Nanobody variants against a streptococcal NrdI-like protein

A tyrosine projecting from a helix, able to offer both a ring for packing and a hydroxyl for hydrogen bonding, was the landmark of this site. The target was a putative NrdI-like protein from Streptococcus, and the binder was a nanobody.

Target sequence: MITLVFYSLTGQCRRFVDKLGLLDTSIELKSTANYPRMTSPFILLVPSYDDSDVELVDDFLTENVALCQGLLGSGNRNFGPEFCKTARRYAQTYGLPILHEFEFNGTDQDLEYVKGILSHES

Starting nanobody: QVQLQESGGGLVQPGGSLRLSCAASGFTFSRARMSWVRQAPGEGREWVSDILPVIYATFYADSVKGRFTIARDNVKNTLYLLMDSLKSDDTAVYYCARREDGFGGDNLAGLHWGQGTQVTVSS

This is the structural model for those sequences.
Amino acid sequence: MITLVFYSLTGQCRRFVDKLGLLDTSIELKSTANYPRMTSPFILLVPSYDDSDVELVDDFLTENVALCQGLLGSGNRNFGPEFCKTARRYAQTYGLPILHEFEFNGTDQDLEYVKGILSHES
Amino acid sequence: QVQLQESGGGLVQPGGSLRLSCAASGFTFSRARMSWVRQAPGEGREWVSDILPVIYATFYADSVKGRFTIARDNVKNTLYLLMDSLKSDDTAVYYCARREDGFGGDNLAGLHWGQGTQVTVSS
Repeated sequence: MITLVFYSLTGQCRRFVDKLGLLDTSIELKSTANYPRMTSPFILLVPSYDDSDVELVDDFLTENVALCQGLLGSGNRNFGPEFCKTARRYAQTYGLPILHEFEFNGTDQDLEYVKGILSHES
Repeated sequence: QVQLQESGGGLVQPGGSLRLSCAASGFTFSRARMSWVRQAPGEGREWVSDILPVIYATFYADSVKGRFTIARDNVKNTLYLLMDSLKSDDTAVYYCARREDGFGGDNLAGLHWGQGTQVTVSS
């Protein structure tokens, strides 16, 4: 199973990961902790925030992009063109694929789709 | 611009097999999320399958799981759908699609469609 790394400022991504049953095996990027240096492939889940609110995630990706297999984005479709803007910016900046996008803390369909992504072995 | 051209449709008996192909151009195929979607006469569109870039994870609608196989060839920029154990309910126009937004599975928003190829399963 591919390692999930996530950031959650307001708790939506954390709740998604909790609903997956993966909090114990996932890595949460927090402002009060050193970010990890990854040694295995991972997928990154990010919410949509202003660039100044995700500097920790920017720093993490700069150090670890070679092991990132792709992105998951959480957003709110009421933002129109800014839906999942953080994940979309990272996709452009680092040449990473967006694997799935969802709203808020996700639906049951989102959970099943992401479980399929994380359980896939290449 | 983005171009998707399906082929390989036709008339087949129940229990038969068929392979659909989709030639893609105008975008970086190897980085794209690709899908098959179908539409039976008089019905709405139905998601069939997704294949993701890089990790190549595959997903199937329950109605086709175990019978259909999605595959991609990033050298030839071609998407495939291998259909086995075909049933009359599989009769539809099959569309190759590129997912332009991030929703996968049966969410059909943000898809860019090909022209379609007819599959008819009839005795």

All structures and outcomes here came from computational prediction, and no affinity was measured. Numbering runs sequentially along each chain and follows no antibody scheme.

In the starting model that tyrosine, target Tyr113, met Asp50 and Phe59 of the binder's CDR2 loop. Binder Leu52, Val54 and Ile55 covered a hydrophobic patch formed by target Pro97, Leu99 and Ile117, while CDR3 lay against the target strand bearing His100 and Glu101. Each step was built on and compared with the baseline, the best design up to that point.

1. Gly104Ile replaced a CDR3 glycine that grazed target His100 and Tyr113. The mutation was predicted to be severely damaging and was dropped. No reliable pose emerged, which suggested that the loop could not accommodate a branched side chain here.

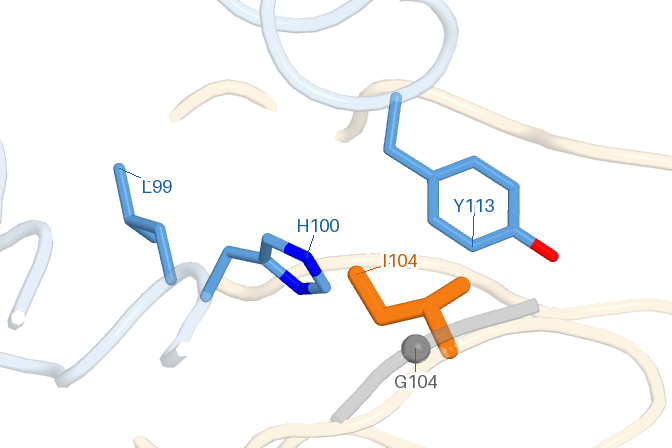
Gly104Ile is shown with the old residue in gray, the new one in orange, and target Leu99, His100 and Tyr113 in blue. Here and below, any dashes link polar atoms that lie close in one sampled model; the text goes by what most predictions agree on, which may be fewer bonds.

2. Asp50Ile changed the CDR2 residue that hydrogen-bonded to target Tyr113. It was predicted to weaken binding greatly, so the baseline stood. The nanobody could not be placed with confidence, plausibly because isoleucine offers the tyrosine hydroxyl no partner.

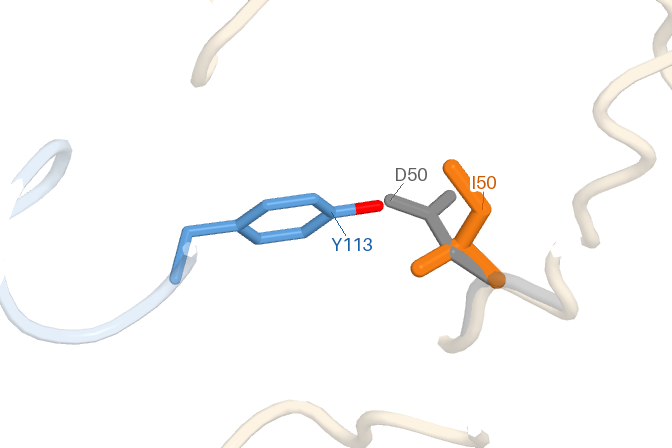
Asp50Ile is overlaid on the baseline pose beside target Tyr113.

3. Phe103Tyr added a hydroxyl to a CDR3 ring resting against target Arg77 and Phe83. This was predicted to be tolerated, with essentially no change, and was not kept. The tyrosine hydrogen-bonded to target Arg77 and Glu103 and lay against Arg77, Glu101 and Phe102. These gains may only have offset the lost Phe83 contact.

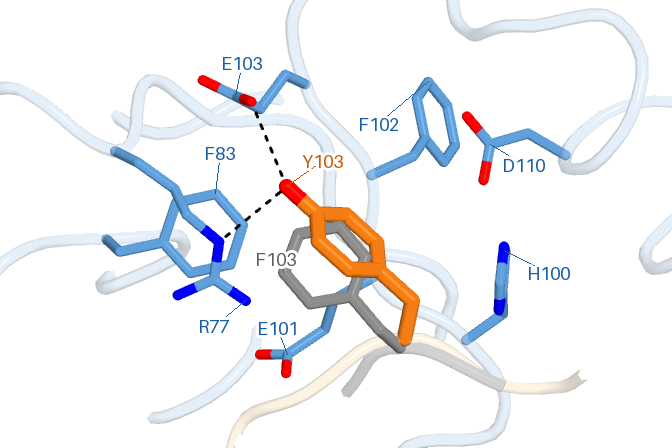
Phe103Tyr appears among target Arg77, Phe83, Glu101, Phe102 and Glu103.

4. Phe103Pro exchanged the same ring, the partner of target Arg77 and Phe83, for proline. The variant was expected to be a much stronger binder and became the baseline. Proline only brushed target Arg77, His100, Glu101 and Asp110, so contacts did not explain the gain. Its restricted backbone may have steadied this glycine-rich loop in a suitable shape.

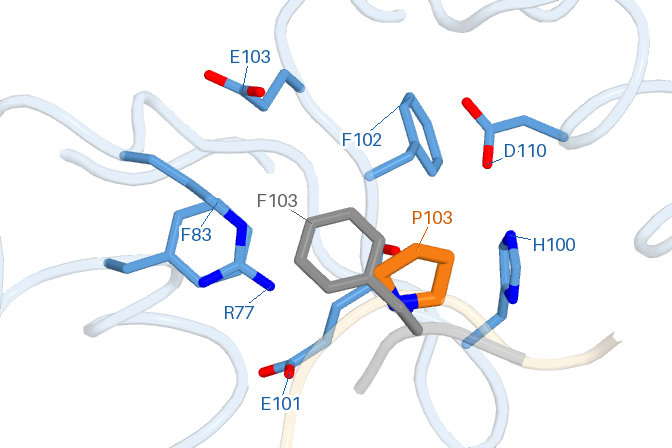
Phe103Pro is shown with target Arg77, Phe83, His100, Glu101 and Asp110.

5. Asp101Ile put a hydrophobic residue where CDR3 had made a salt bridge with target Arg88. The mutation was predicted to be advantageous and was carried forward. Isoleucine nestled against target Phe83 and Arg88, probably exploiting the aromatic ring and the arginine's aliphatic stem.

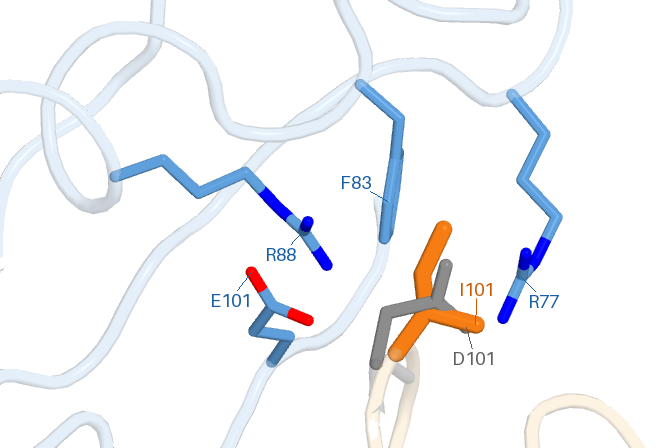
Asp101Ile appears beside target Arg77, Phe83, Arg88 and Glu101.

6. Ile101His/Gly102Arg altered both the binder's contact with target Phe83 and Arg88 and the adjacent glycine, whose backbone hydrogen-bonded to target Glu101. The pair badly underperformed in silico and was discarded. There was no trustworthy pose to inspect. Crowding or repulsion near the target's arginines was possible, but neither mutation could be blamed individually.

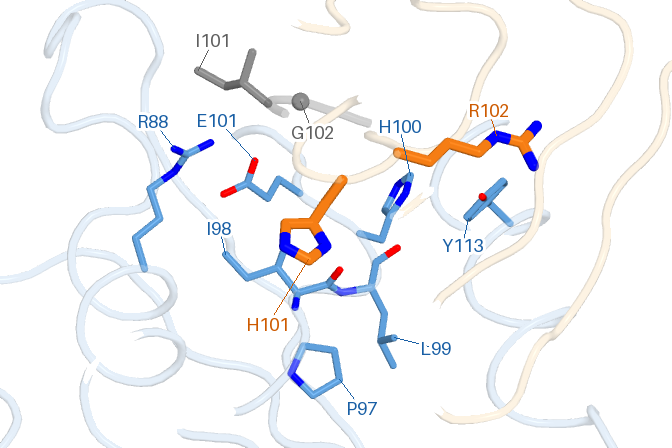
Ile101His/Gly102Arg is overlaid on the baseline pose near target Arg88, Ile98, His100 and Glu101.

7. Arg31Lys/Gly104Ile changed a CDR1 arginine that touched target Gly95 and hydrogen-bonded to its backbone, along with the CDR3 glycine whose backbone now bonded to target His100. The combination was predicted to be very harmful, and the baseline held. No dependable complex was obtained. Given step 1, Gly104Ile was the likely cause, and the lysine's effect remained unknown.

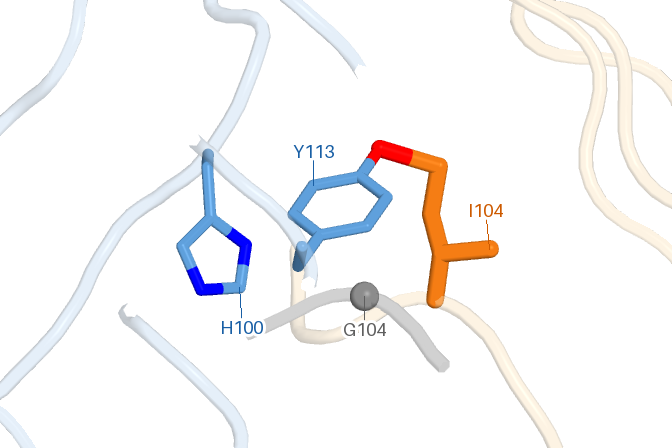
The Gly104Ile mutation is shown with target His100 and Tyr113.

8. Tyr56Arg/Pro103Glu replaced a CDR2 tyrosine that skimmed target His120 and the proline that lightly met target Arg77, His100, Glu101 and Asp110. Expected to be a far weaker binder, the variant was set aside. Arg56 still only skimmed His120. The new glutamate formed a salt bridge with target Arg77, leaned on His100 and Phe102, and shared a backbone hydrogen bond with Glu101. However, it sat near the like charge of target Asp110, and binder Ile101 lost its contact with Phe83. Repulsion and the loss of proline's rigidity may have outweighed the new contacts, though Arg56 could also have contributed.

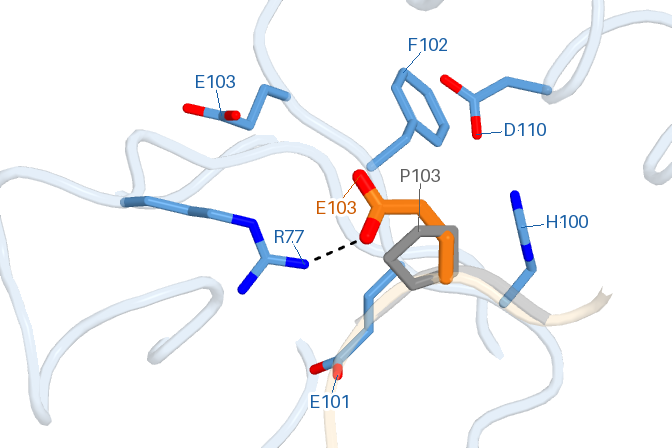
Pro103Glu appears among target Arg77, His100, Glu101, Phe102 and Asp110.

9. Ile101Val/Gly104Asn shortened the side chain lying on target Phe83 and Arg88 and replaced the glycine bonded to target His100. Together they were predicted to weaken binding sharply, and neither was kept. The pose was uncertain. Asparagine was the likelier culprit in view of step 1, although it was not tested alone.

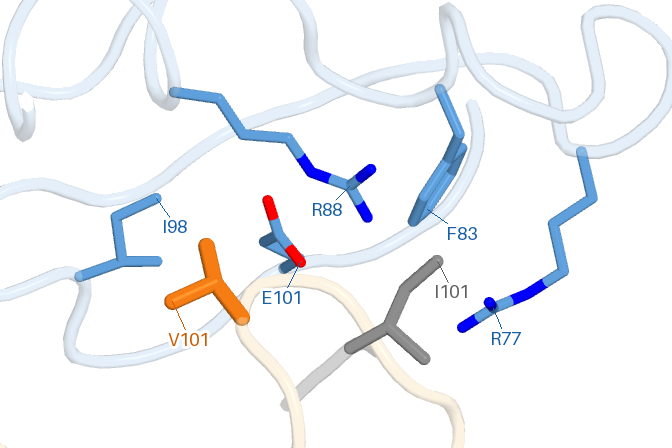
Ile101Val is shown near target Arg77, Phe83, Arg88 and Ile98.

10. Tyr56Gly/Ile101Asp removed the ring that skimmed target His120 and returned aspartate to the position facing target Phe83 and Arg88. This variant outperformed the baseline in silico and replaced it. Gly56 stayed in marginal contact with His120, and binder Arg33 gained a contact with target Ile98. Asp101 formed salt bridges with target Arg77 and Arg88, despite the nearby negative charge of target Glu101. The design differed from that of step 4 only by Tyr56Gly and ranked above it, so glycine was predicted to be helpful alongside Asp101, perhaps by letting CDR2 relax. Whether aspartate or isoleucine better suited Gly56 remained open.

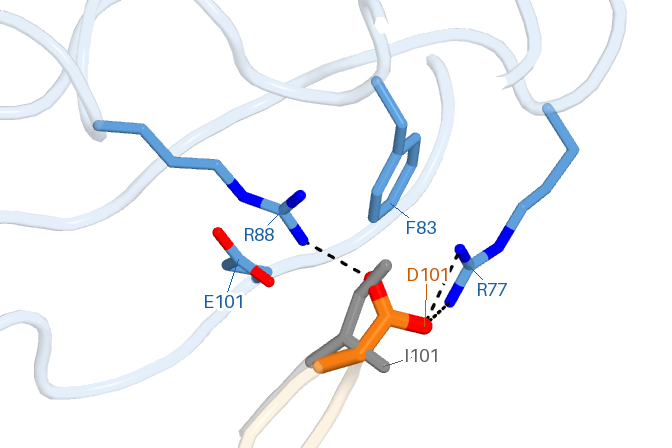
Ile101Asp appears with target Arg77, Phe83, Arg88 and Glu101.

11. Gly102Ile added a branched side chain where the CDR3 backbone hydrogen-bonded to target Glu101. It was predicted to be highly damaging and was rejected. No convincing pose was found, suggesting that this close approach to the strand relied on glycine's small size or flexibility.

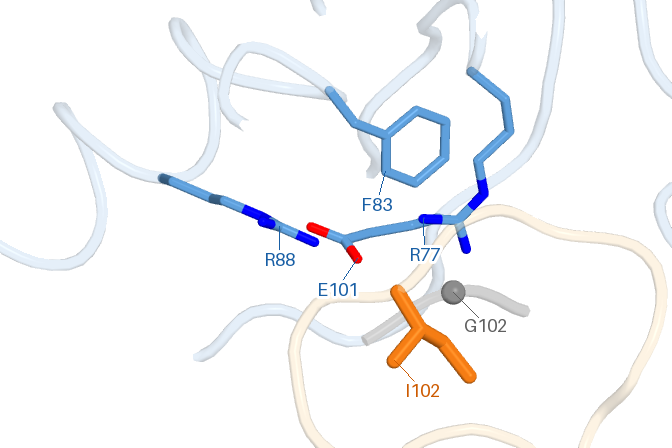
Gly102Ile is overlaid on the baseline pose with target Arg77, Phe83, Arg88 and Glu101.

12. Ala57Leu enlarged a CDR2 side chain that sat against target His120. The result was expected to be a much weaker binder, leaving the baseline unchanged. Its placement on the target was unresolved, and the space beside His120 may have admitted little more than a methyl group.

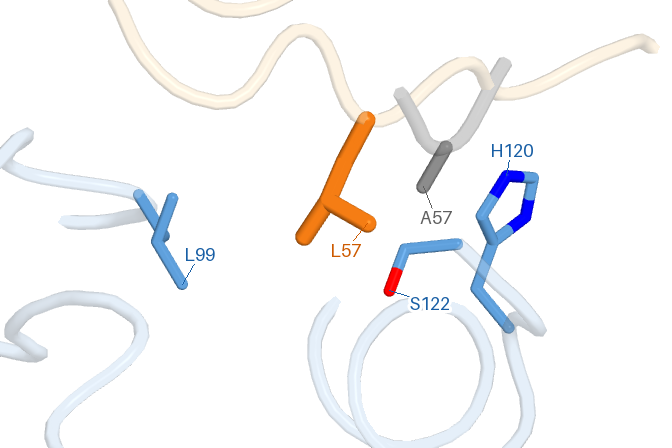
Ala57Leu is shown beside target Leu99, His120 and Ser122.

13. Ala57Thr made a smaller, polar addition at the same contact with target His120. It underperformed heavily in silico, and alanine stayed. The modelled nanobody shifted, with Thr57 meeting target Thr32 and binder Phe59 losing its contact with target Ile117. Even modest branching appeared to fit the original arrangement poorly.

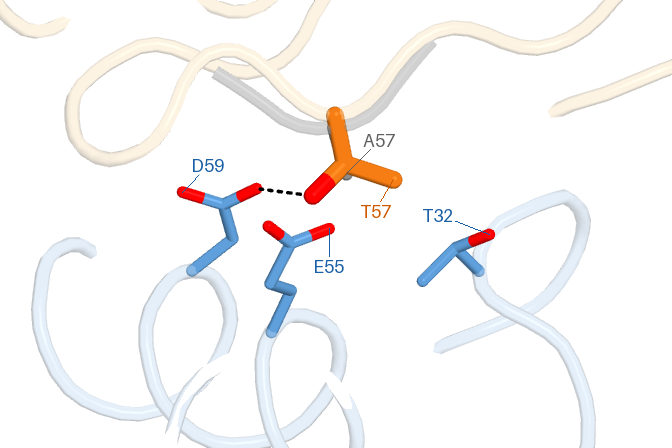
Ala57Thr is shown with the earlier binder overlaid on the variant's pose, near target Thr32, Glu55 and Asp59.

14. Gly102Asn/Gly105Tyr replaced two CDR3 glycines, the first bonded through its backbone to target Glu101 and the second just reaching target Tyr113. The pair was predicted to be strongly harmful and was not retained. It yielded no credible pose. Losing Gly102 may have been enough, as in step 11, so position 105 could not be judged separately.

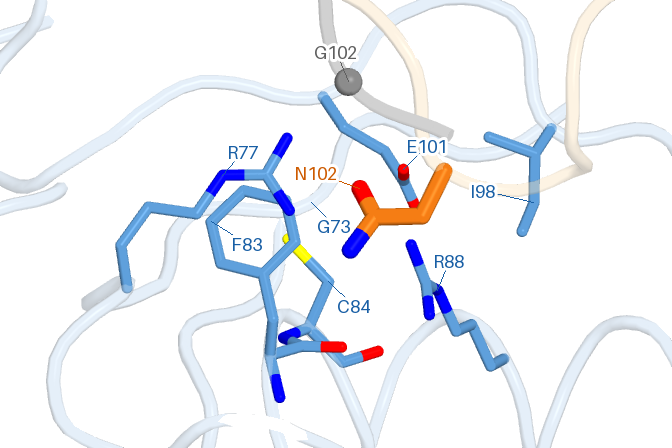
Gly102Asn is overlaid on the baseline pose among target Arg77, Phe83, Arg88 and Glu101.

15. Gly56Leu/Gly104Trp added bulk at the faint CDR2 contact with target His120 and at the CDR3 backbone bond to target His100. These mutations were predicted to weaken binding drastically and were dropped. The complex could not be modelled reliably. Tryptophan probably disrupted CDR3, since every variant lacking Gly104 fared poorly, but leucine may have added to the loss.

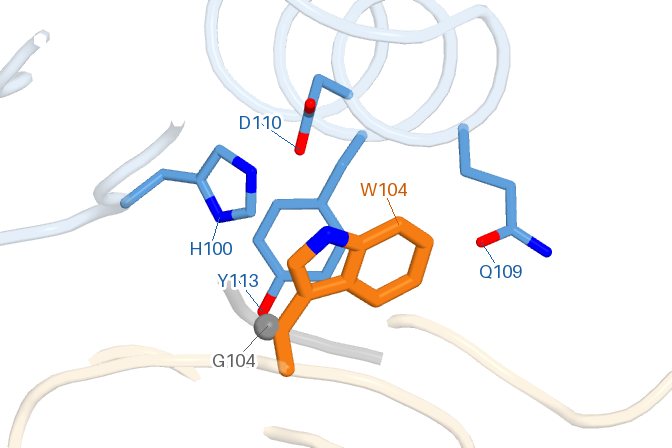
Gly104Trp appears with target His100, Gln109, Asp110 and Tyr113.

The best design overall came from step 10 and carried Tyr56Gly/Phe103Pro relative to the start. It was expected to be a much stronger binder than the starting nanobody, and its interface was predicted with confidence.

Final nanobody: QVQLQESGGGLVQPGGSLRLSCAASGFTFSRARMSWVRQAPGEGREWVSDILPVIGATFYADSVKGRFTIARDNVKNTLYLLMDSLKSDDTAVYYCARREDGPGGDNLAGLHWGQGTQVTVSS

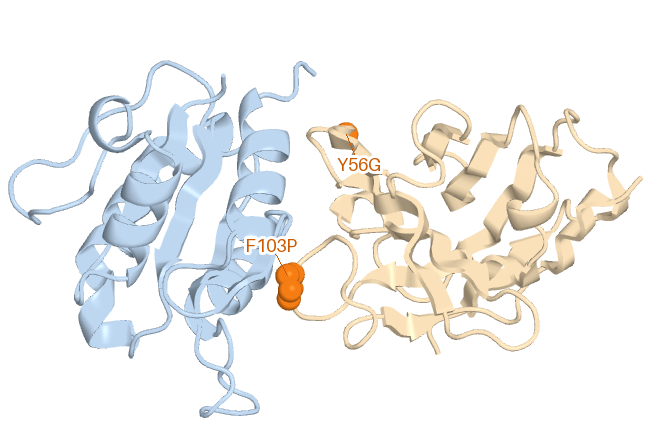
The whole final complex is shown with the target in pale blue, the binder in pale orange, and the side chains that differ from the start as orange spheres.

The predictions favored a largely hydrophobic CDR2 face. Binder Leu52, Pro53, Val54 and Ile55 covered the patch around target Pro97 and Leu99, and Phe59 lay on the helix at target Tyr113, Gly116 and Ile117. From CDR1, Arg33 added a salt bridge to target Glu101. None of these positions was varied. Among those that were, the models preferred a hydrogen-bonding aspartate at binder position 50 for target Tyr113, a small alanine at 57 against target His120, and glycine over tyrosine at 56.

In CDR3, the predictions favored glycines at 102 and 104, whose backbones bonded to target Glu101 and His100, with proline between them. Binder position 101 accepted either aspartate, pairing with target Arg77 and Arg88, or isoleucine, resting on target Phe83 and Arg88. The changes to avoid, by these predictions, were side chains at binder positions 102 and 104, extra bulk at 57, a hydrophobic replacement for Asp50 and, more tentatively, a negative charge at 103 near target Asp110.